The starting design was a 78-residue helical minibinder modelled against a DUF2089 domain-containing protein from the Terrabacteria group.

Target sequence: MNNVIGECPICKSDLKVTKLSCKNCSTEISGDFKLSKFNYLSKEHLYFIEVFIKNKGSIKQIEKELGISYPTVKKNLDEVIVSLGYQISDEDKVKRADVLEKLEKGEIKASEAAKLLK

Starting binder sequence: MSIADKIMIAYLRIENPPSDEYDRQFDDLVAEYSDGEILEAFTELERHFGPLLKEMFENGSAAHRKAYEKFLRLKAAQ

Predicted starting complex, target first:
């Protein structure tokens, strides 16, 4: 049984699912179903997600399992985030600048900065 | 303002990429304090940031990595 494909091989438009068949009985379900956004990810990105979740986000353990460097783990994570349709956010840069300003003014301490940056 | 606060302020001022001047200023900041003061400050930061502290400092500039390695050596010597 092959993995589902997400794109039409002729025109590159998104495929939809119109039929499901039970593996065990004769039941067939017809309808108009869409694929999860995860079905449009590459096999490499899907495997990275599996390893990331399996290791509960531990960068050290992901490095060990995949045999890659810490910066490469972070790069792969960013690529997955973008592939899922999200941006590597300028909001994080603005948040860091805001936290820095508050620390410099004495409005917050390192403990509060930690909460804001996590 | 605590030493932990000053270290975090200096950390967040990092440029991308960090300049040699940034690293020298960060090294100078760390050098202002005794080993005991640095150990206490980074222990406080570790308490608040948890595992993220290691990620931040090992993924940072050369001065960040040097300071974190010093913290680890001081912690191990207790």
């Amino acid at each position: 049984m092959n993995n589902v494909i997400g794109e039409c091989p002729i025109c590159k438009s998104d495929l939809k699912v119109t039929k499901l068949s039970c593996k065990n009985c004769s039941t067939e379900i017809s309808g108009d179903f869409k694929l999860s956004k995860f079905n449009y990810l590459s096999k490499e990105h899907l495997y990275f997600i599996e390893v990331f979740i399996k290791n509960k986000g531990s960068i050290k353990q992901i490095e060990k399992e995949l045999g890659i460097s810490y910066p490469t783990v972070k790069k792969n994570l960013d690529e997955v985030i973008v592939s899922l349709g999200y941006q590597i956010s300028d909001e994080d840069k603005v948040k860091r600048a805001d936290v820095l300003e508050k620390l410099e003014k004495g409005e917050i301490k390192a403990s509060e900065a930690a909460k804001l940056l996590k | 303002m605590s030493i932990a606060d000053k270290i975090m302020i200096a950390y967040l001022r990092i440029e991308n990429p960090p300049s040699d001047e940034y690293d020298r200023q960060f090294d100078d900041l760390v050098a202002e304090y005794s080993d005991g003061e640095i150990l206490e400050a980074f222990t406080e930061l570790e308490r608040h940031f948890g595992p993220l502290l290691k990620e931040m400092f090992e993924n940072g500039s050369a001065a960040h990595r040097k300071a974190y390695e010093k913290f680890l050596r001081l912690k191990a010597a207790q």

The binder's first helix lay along the target's C-terminal helices. Its Met8, Ile9 and Leu12 covered a hydrophobic patch formed by target Leu100, Leu103 and Leu117, flanked by the binder's Asp5 and Arg13. Binder His48, Phe49 and Leu52 met the end of the target chain, while Asn59 reached a separate site at target Tyr70. None of these binders was made or assayed, and all structures and binding effects are computed predictions.

## Trial 1: Arg13Ile

As I read it, Arg13Ile was a large predicted loss for binding. The arginine had rested on target Leu100 and formed a salt bridge with target Glu104. With isoleucine, the binder could no longer be placed reliably. A short, branched hydrocarbon probably suits this partly charged edge of the patch poorly. The starting design remained the running best.

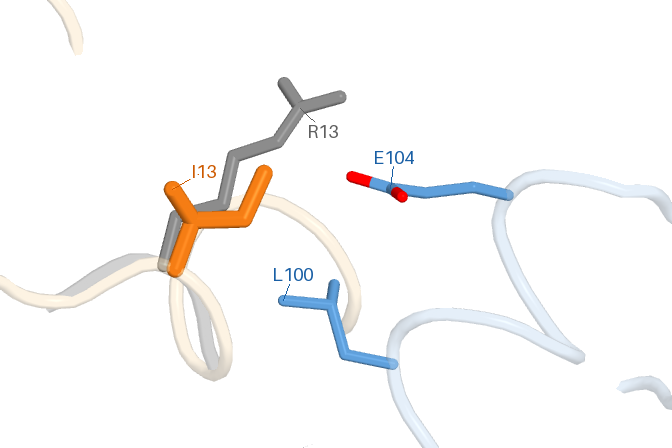
Arg13Ile near target Leu100 and Glu104, with the variant overlaid on the earlier pose, the old side chain in gray, the new in orange and target residues in blue. These views use one predicted model apiece and draw its polar contacts as dashes; some don't hold up in repeat predictions, and the text doesn't count them.

## Trial 2: Glu55Ser

Consider Glu55Ser, which left predicted binding about the same. Neither side chain made lasting contact with the target from this spot on the fourth helix, so the lost charge and length apparently mattered little. Glu55 stayed.

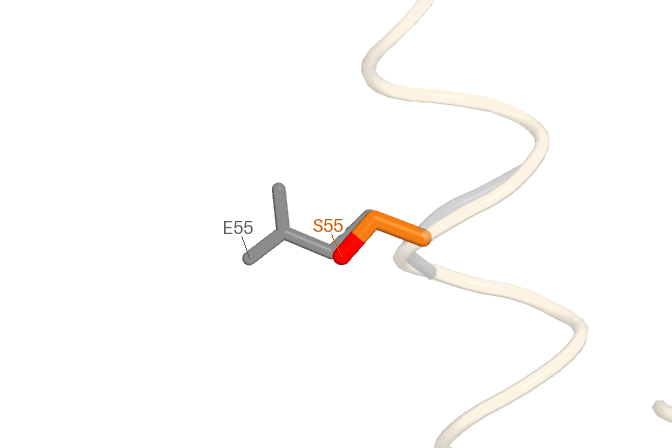
Glu55Ser, with the old binder overlaid on the new pose and no target residue near enough to show.

## Trial 3: Asn59His

With Asn59His in place, the target was predicted to be held about as tightly as before. Asparagine had leaned on target Tyr70, and the larger histidine ring touched target Ile59 as well. The added contact brought no clear benefit, and the substitution was not kept.

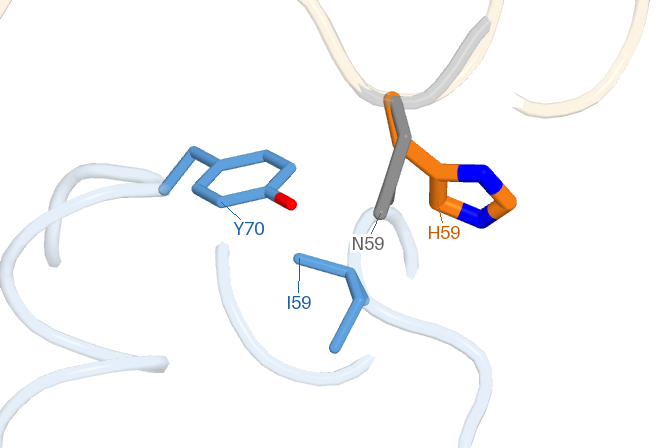
Asn59His beside target Ile59 and Tyr70, with the old binder overlaid on the new pose.

## Trial 4: Asp5Ala

Asp5Ala amounted to a loss for predicted binding. Near the start of the first helix, aspartate had nestled against target Lys109 and hydrogen-bonded to the backbone of target Ala110. The alanine variant had no dependable binding pose, perhaps because a lone methyl group is too small to hold this end of the helix against the target. Asp5 was retained.

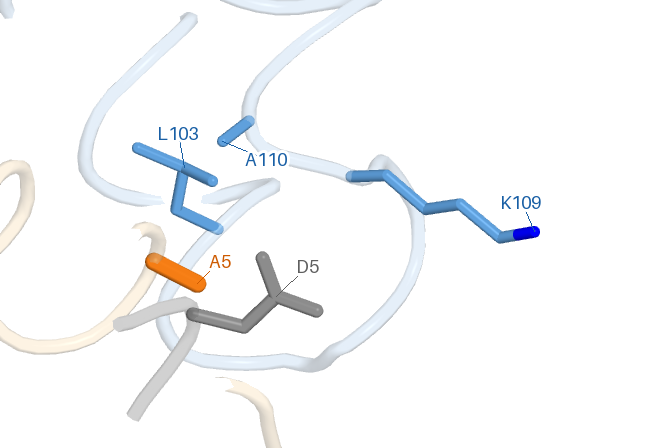
Asp5Ala near target Leu103, Lys109 and Ala110.

## Trial 5: Arg13Phe

Next came Arg13Phe, which badly hurt predicted binding. The arginine's contacts with target Leu100 and Glu104 again gave way to an uncertain pose. Since both an aliphatic and an aromatic replacement fared poorly, hydrophobic bulk seems a poor substitute for a flexible, charged side chain here. The running best was unchanged.

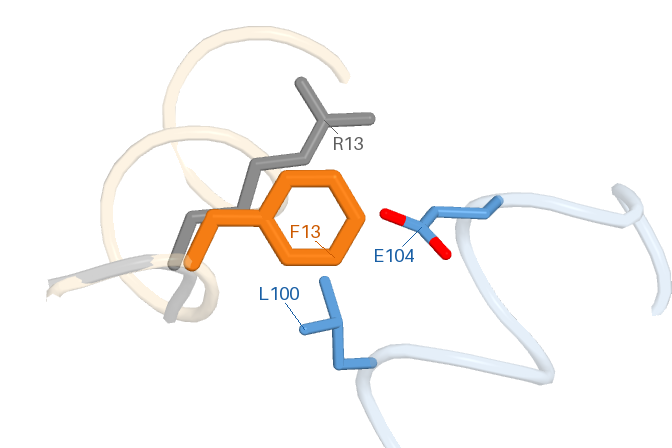
Arg13Phe near target Leu100 and Glu104, with the variant overlaid on the earlier pose.

## Trial 6: Asn16Gln

Once Asn16Gln was introduced, the target was expected to be held more tightly. Asparagine, at the end of the first helix, had no steady partner, whereas glutamine, one methylene longer, just grazed target Leu100. Binder Ile14 and Ser61 also settled against target Tyr70. The gain may therefore owe more to how the whole binder sat than to the glutamine's own faint contact. This variant became the running best.

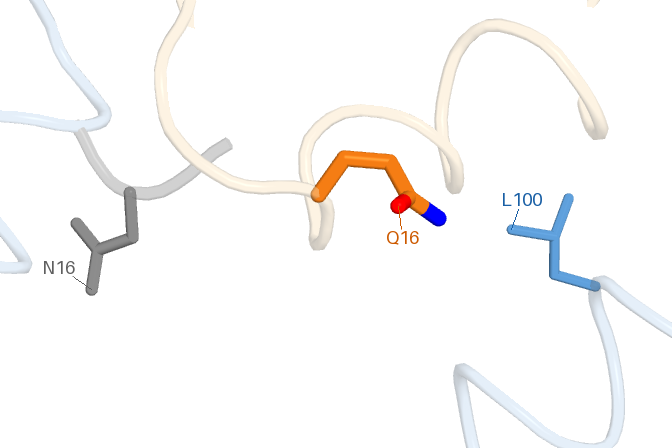
Asn16Gln beside target Leu100, with the old binder overlaid on the new pose.

## Trial 7: Asp20Leu

To my eye, Asp20Leu was a predicted setback for binding. Neither residue engaged the target from this position on the second helix, yet binder Ile14 and Ser61 lost their contacts with target Tyr70. Aspartate often stabilizes the start of a helix, so replacing it may have disturbed the binder's shape, though the contacts do not establish this. The substitution was dropped.

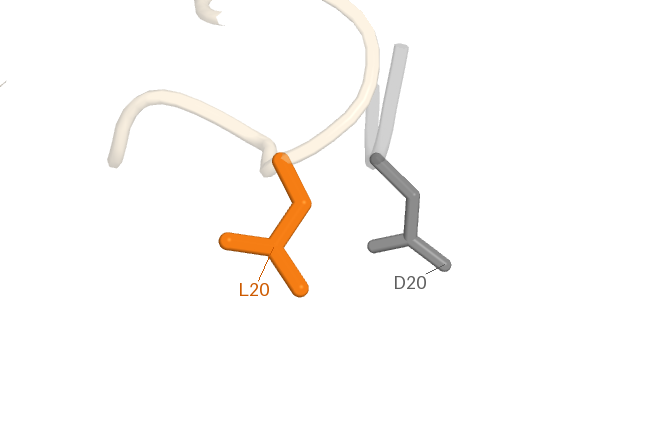
Asp20Leu, with no target residue near enough to show.

## Trial 8: Pro17Asn

Take Pro17Asn, which greatly helped predicted binding. Neither residue made steady contact with the target from this loop after the first helix, but the neighbours changed. Binder Glu15 gained a hydrogen bond to target Tyr70, and binder Gln16 now lay against target Lys93 and hydrogen-bonded to its backbone. Binder Met8, meanwhile, left target Leu103.

Proline restricts the backbone and lacks an amide hydrogen, so removing it plausibly let the end of the helix adjust and present its polar side chains. The design carrying Asn16Gln + Pro17Asn became the running best.

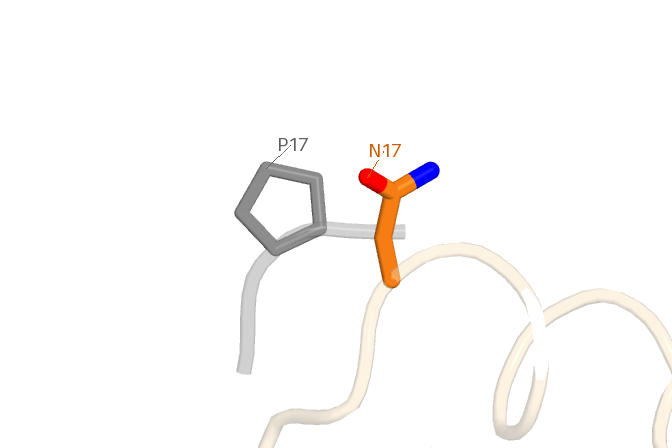
Pro17Asn, with no target residue close enough to be drawn.

## Trial 9: Gln16Arg

Under Gln16Arg, the modelled hold on the target weakened. In the running best, glutamine fitted against target Lys93 and Ala97 and hydrogen-bonded to both the Lys93 backbone and Arg96. Arginine traded these for contact with target Leu100, and binder His48 lost touch with target Ala110. A neutral amide, able to donate and accept hydrogen bonds, probably suits this basic stretch better than another positive charge. Gln16 was kept.

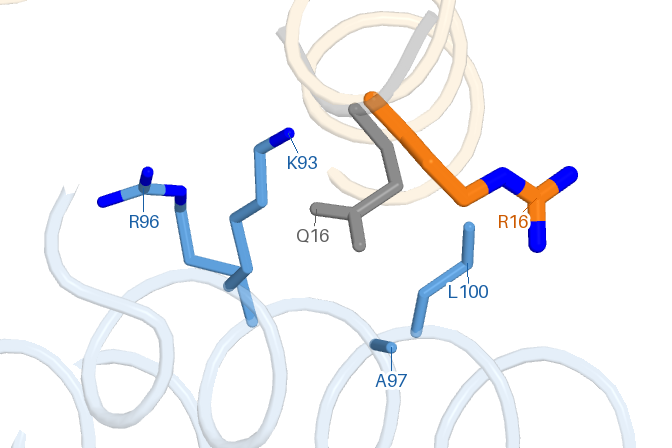
Gln16Arg among target Lys93, Arg96, Ala97 and Leu100.

## Trial 10: Leu52Arg

Leu52Arg struck me as a non-event for predicted binding. Leucine, on the fourth helix, had lain against the target's last residue, Lys118. Arginine instead hydrogen-bonded to the backbone of target Ala114, while binder Phe49 slipped off target Leu117. The gains and losses may have cancelled, and Leu52 stayed.

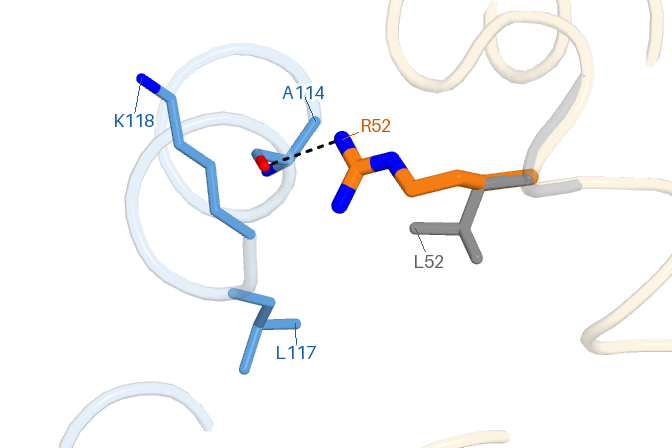
Leu52Arg near target Ala114, Leu117 and Lys118.

## Trial 11: Leu52Ser

Turning to Leu52Ser, it made no appreciable difference to predicted binding. The small serine gave up the contact with target Lys118 and found no replacement. Together with the arginine result, this suggests that position 52 contributed little. The running best stood.

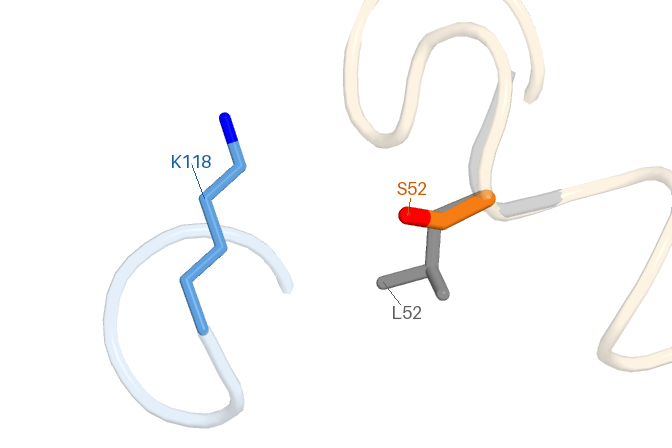
Leu52Ser beside target Lys118.

## Trial 12: Ile9Tyr

Had Ile9Tyr been adopted, the predicted grip on the target would have been much the same. Tyrosine covered the same target residues as isoleucine: Leu100, Leu103 and Glu104. Binder Gln16 picked up target Leu100, but binder Arg13 lost both that leucine and its salt bridge, and binder Phe49 lost target Leu117. The patch apparently accepted a larger ring with some rearrangement. The result also cautions against explaining Arg13's importance by its salt bridge alone. Ile9 remained.

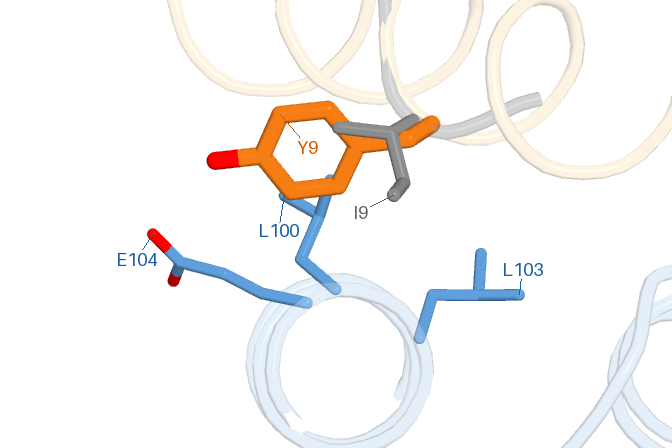
Ile9Tyr against target Leu100, Leu103 and Glu104.

## Trial 13: Gly60Leu

In my reading, Gly60Leu was a severe predicted loss for binding. Glycine, in the loop after the fourth helix, had only brushed target Ile59 and Tyr70, while leucine pressed on Tyr70. Binder Glu15 exchanged its Tyr70 hydrogen bond for a salt bridge with target Arg96, and binder Pro18 met target Lys74. Binder Leu12 lost target Arg96, and binder Gln16 lost its bond to the target's Lys93 backbone.

The loop may need glycine's small size or unusual backbone angles, and the new contacts evidently did not repay the disruption. Gly60 was retained.

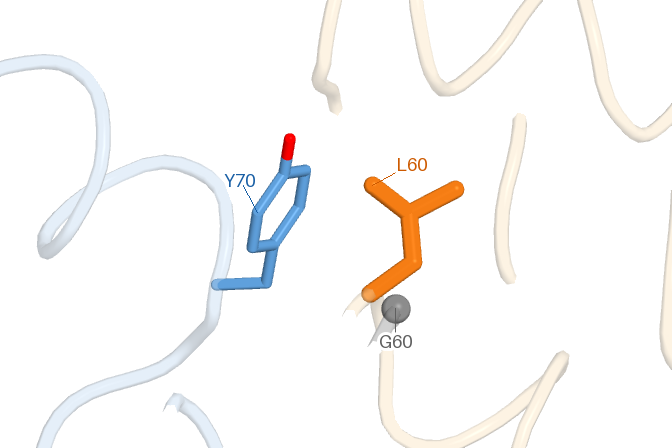
Gly60Leu beside target Tyr70.

## Trial 14: Asp5Met

Now for Asp5Met, which left predicted binding essentially unchanged. Methionine could not reproduce aspartate's hydrogen bond to the backbone of target Ala110, but it lay across both Lys109 and Ala110. Set beside the alanine result, obtained on an earlier design, this suggests that reaching these residues mattered more than carrying a negative charge. The substitution was not carried forward.

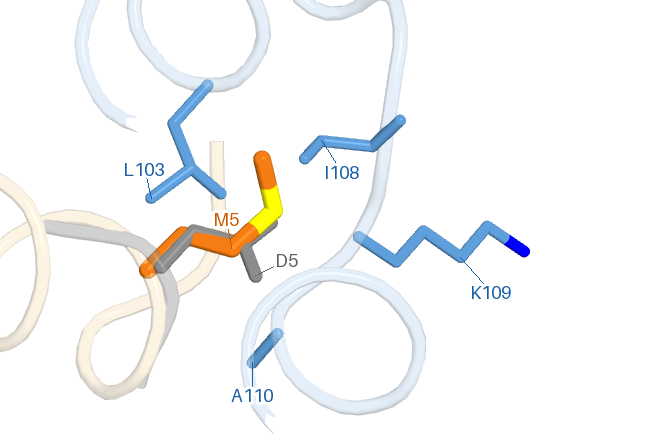
Asp5Met near target Leu103, Ile108, Lys109 and Ala110.

## Trial 15: Arg65Lys

With Arg65Lys, the target was predicted to be held more weakly. In the running best, this fifth-helix arginine rested on target Lys60 and formed a salt bridge with target Glu63. Lysine only skimmed target Ile59 and Lys60. Binder Asn59 also lost its hydrogen bonds to the backbone of target Gly57 and Ile59, and binder His48 left target Ala110. The charge was conserved, so arginine's longer reach and broad guanidinium group probably made the difference. Arg65 stayed.

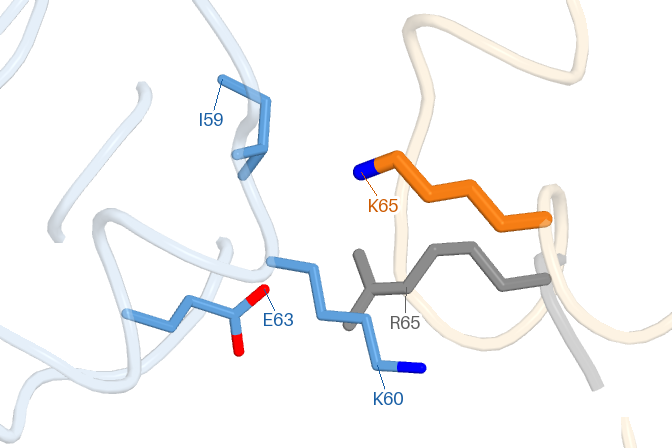
Arg65Lys near target Ile59, Lys60 and Glu63.

## Trial 16: His48Phe

I saw His48Phe as neutral for predicted binding. From the third helix, both rings lay against target Ala110 and Ser111. The hydrogen bond to target Lys118 survived, as it came from the binder's backbone. Histidine's ring nitrogens therefore seemed dispensable, but phenylalanine offered no advantage and was not kept.

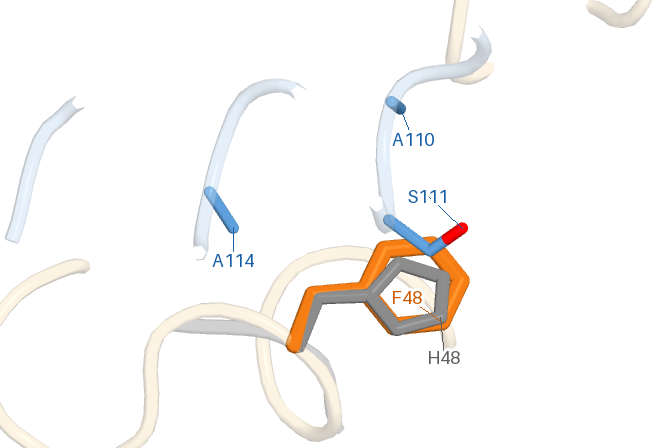
His48Phe near target Ala110, Ser111 and Ala114.

## The resulting design

The best design overall carried Asn16Gln + Pro17Asn. It was predicted to bind far better than the starting design, with a confidently modelled interface.

Final binder sequence: MSIADKIMIAYLRIEQNPSDEYDRQFDDLVAEYSDGEILEAFTELERHFGPLLKEMFENGSAAHRKAYEKFLRLKAAQ

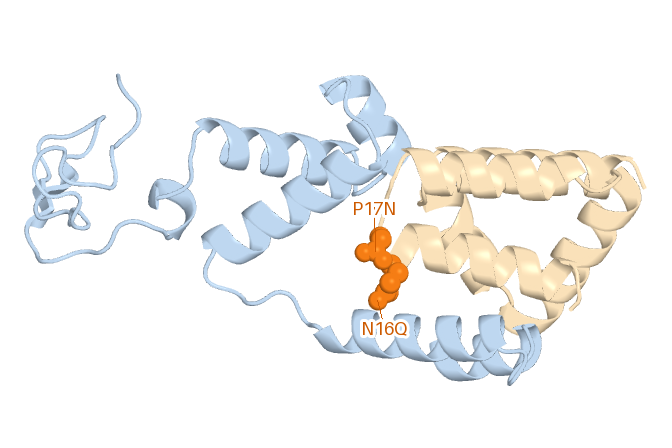
The final complex, with the target in pale blue, the binder in pale orange and the side chains that differ from the start as orange spheres.

## What this target wants

The predictions favor a first helix that covers the target's Leu100, Leu103 and Leu117 with hydrophobic side chains at binder positions 9 and 12, supported by Phe49, although positions 12 and 49 were never varied. At the edges, they favor arginine at 13, a side chain at 5 that reaches target Lys109 and Ala110, and a ring at 48. Positions 52 and 55 appear tolerant.

They also favor glutamine at 16, facing target Lys93 and Arg96, with asparagine rather than proline at 17. Around target Tyr70 and Glu63, the favored arrangement has binder Ile14, Glu15, Pro18 and Ser61 on the tyrosine, glycine at 60, and arginine at 65 pairing with the glutamate.

The changes to avoid, by these predictions, are hydrophobic replacements at 13 or 20, alanine at 5, arginine at 16, bulk at 60 and lysine at 65. Added contacts did not guarantee better predicted binding, and the largest gain came from a loop residue that made no steady contact of its own.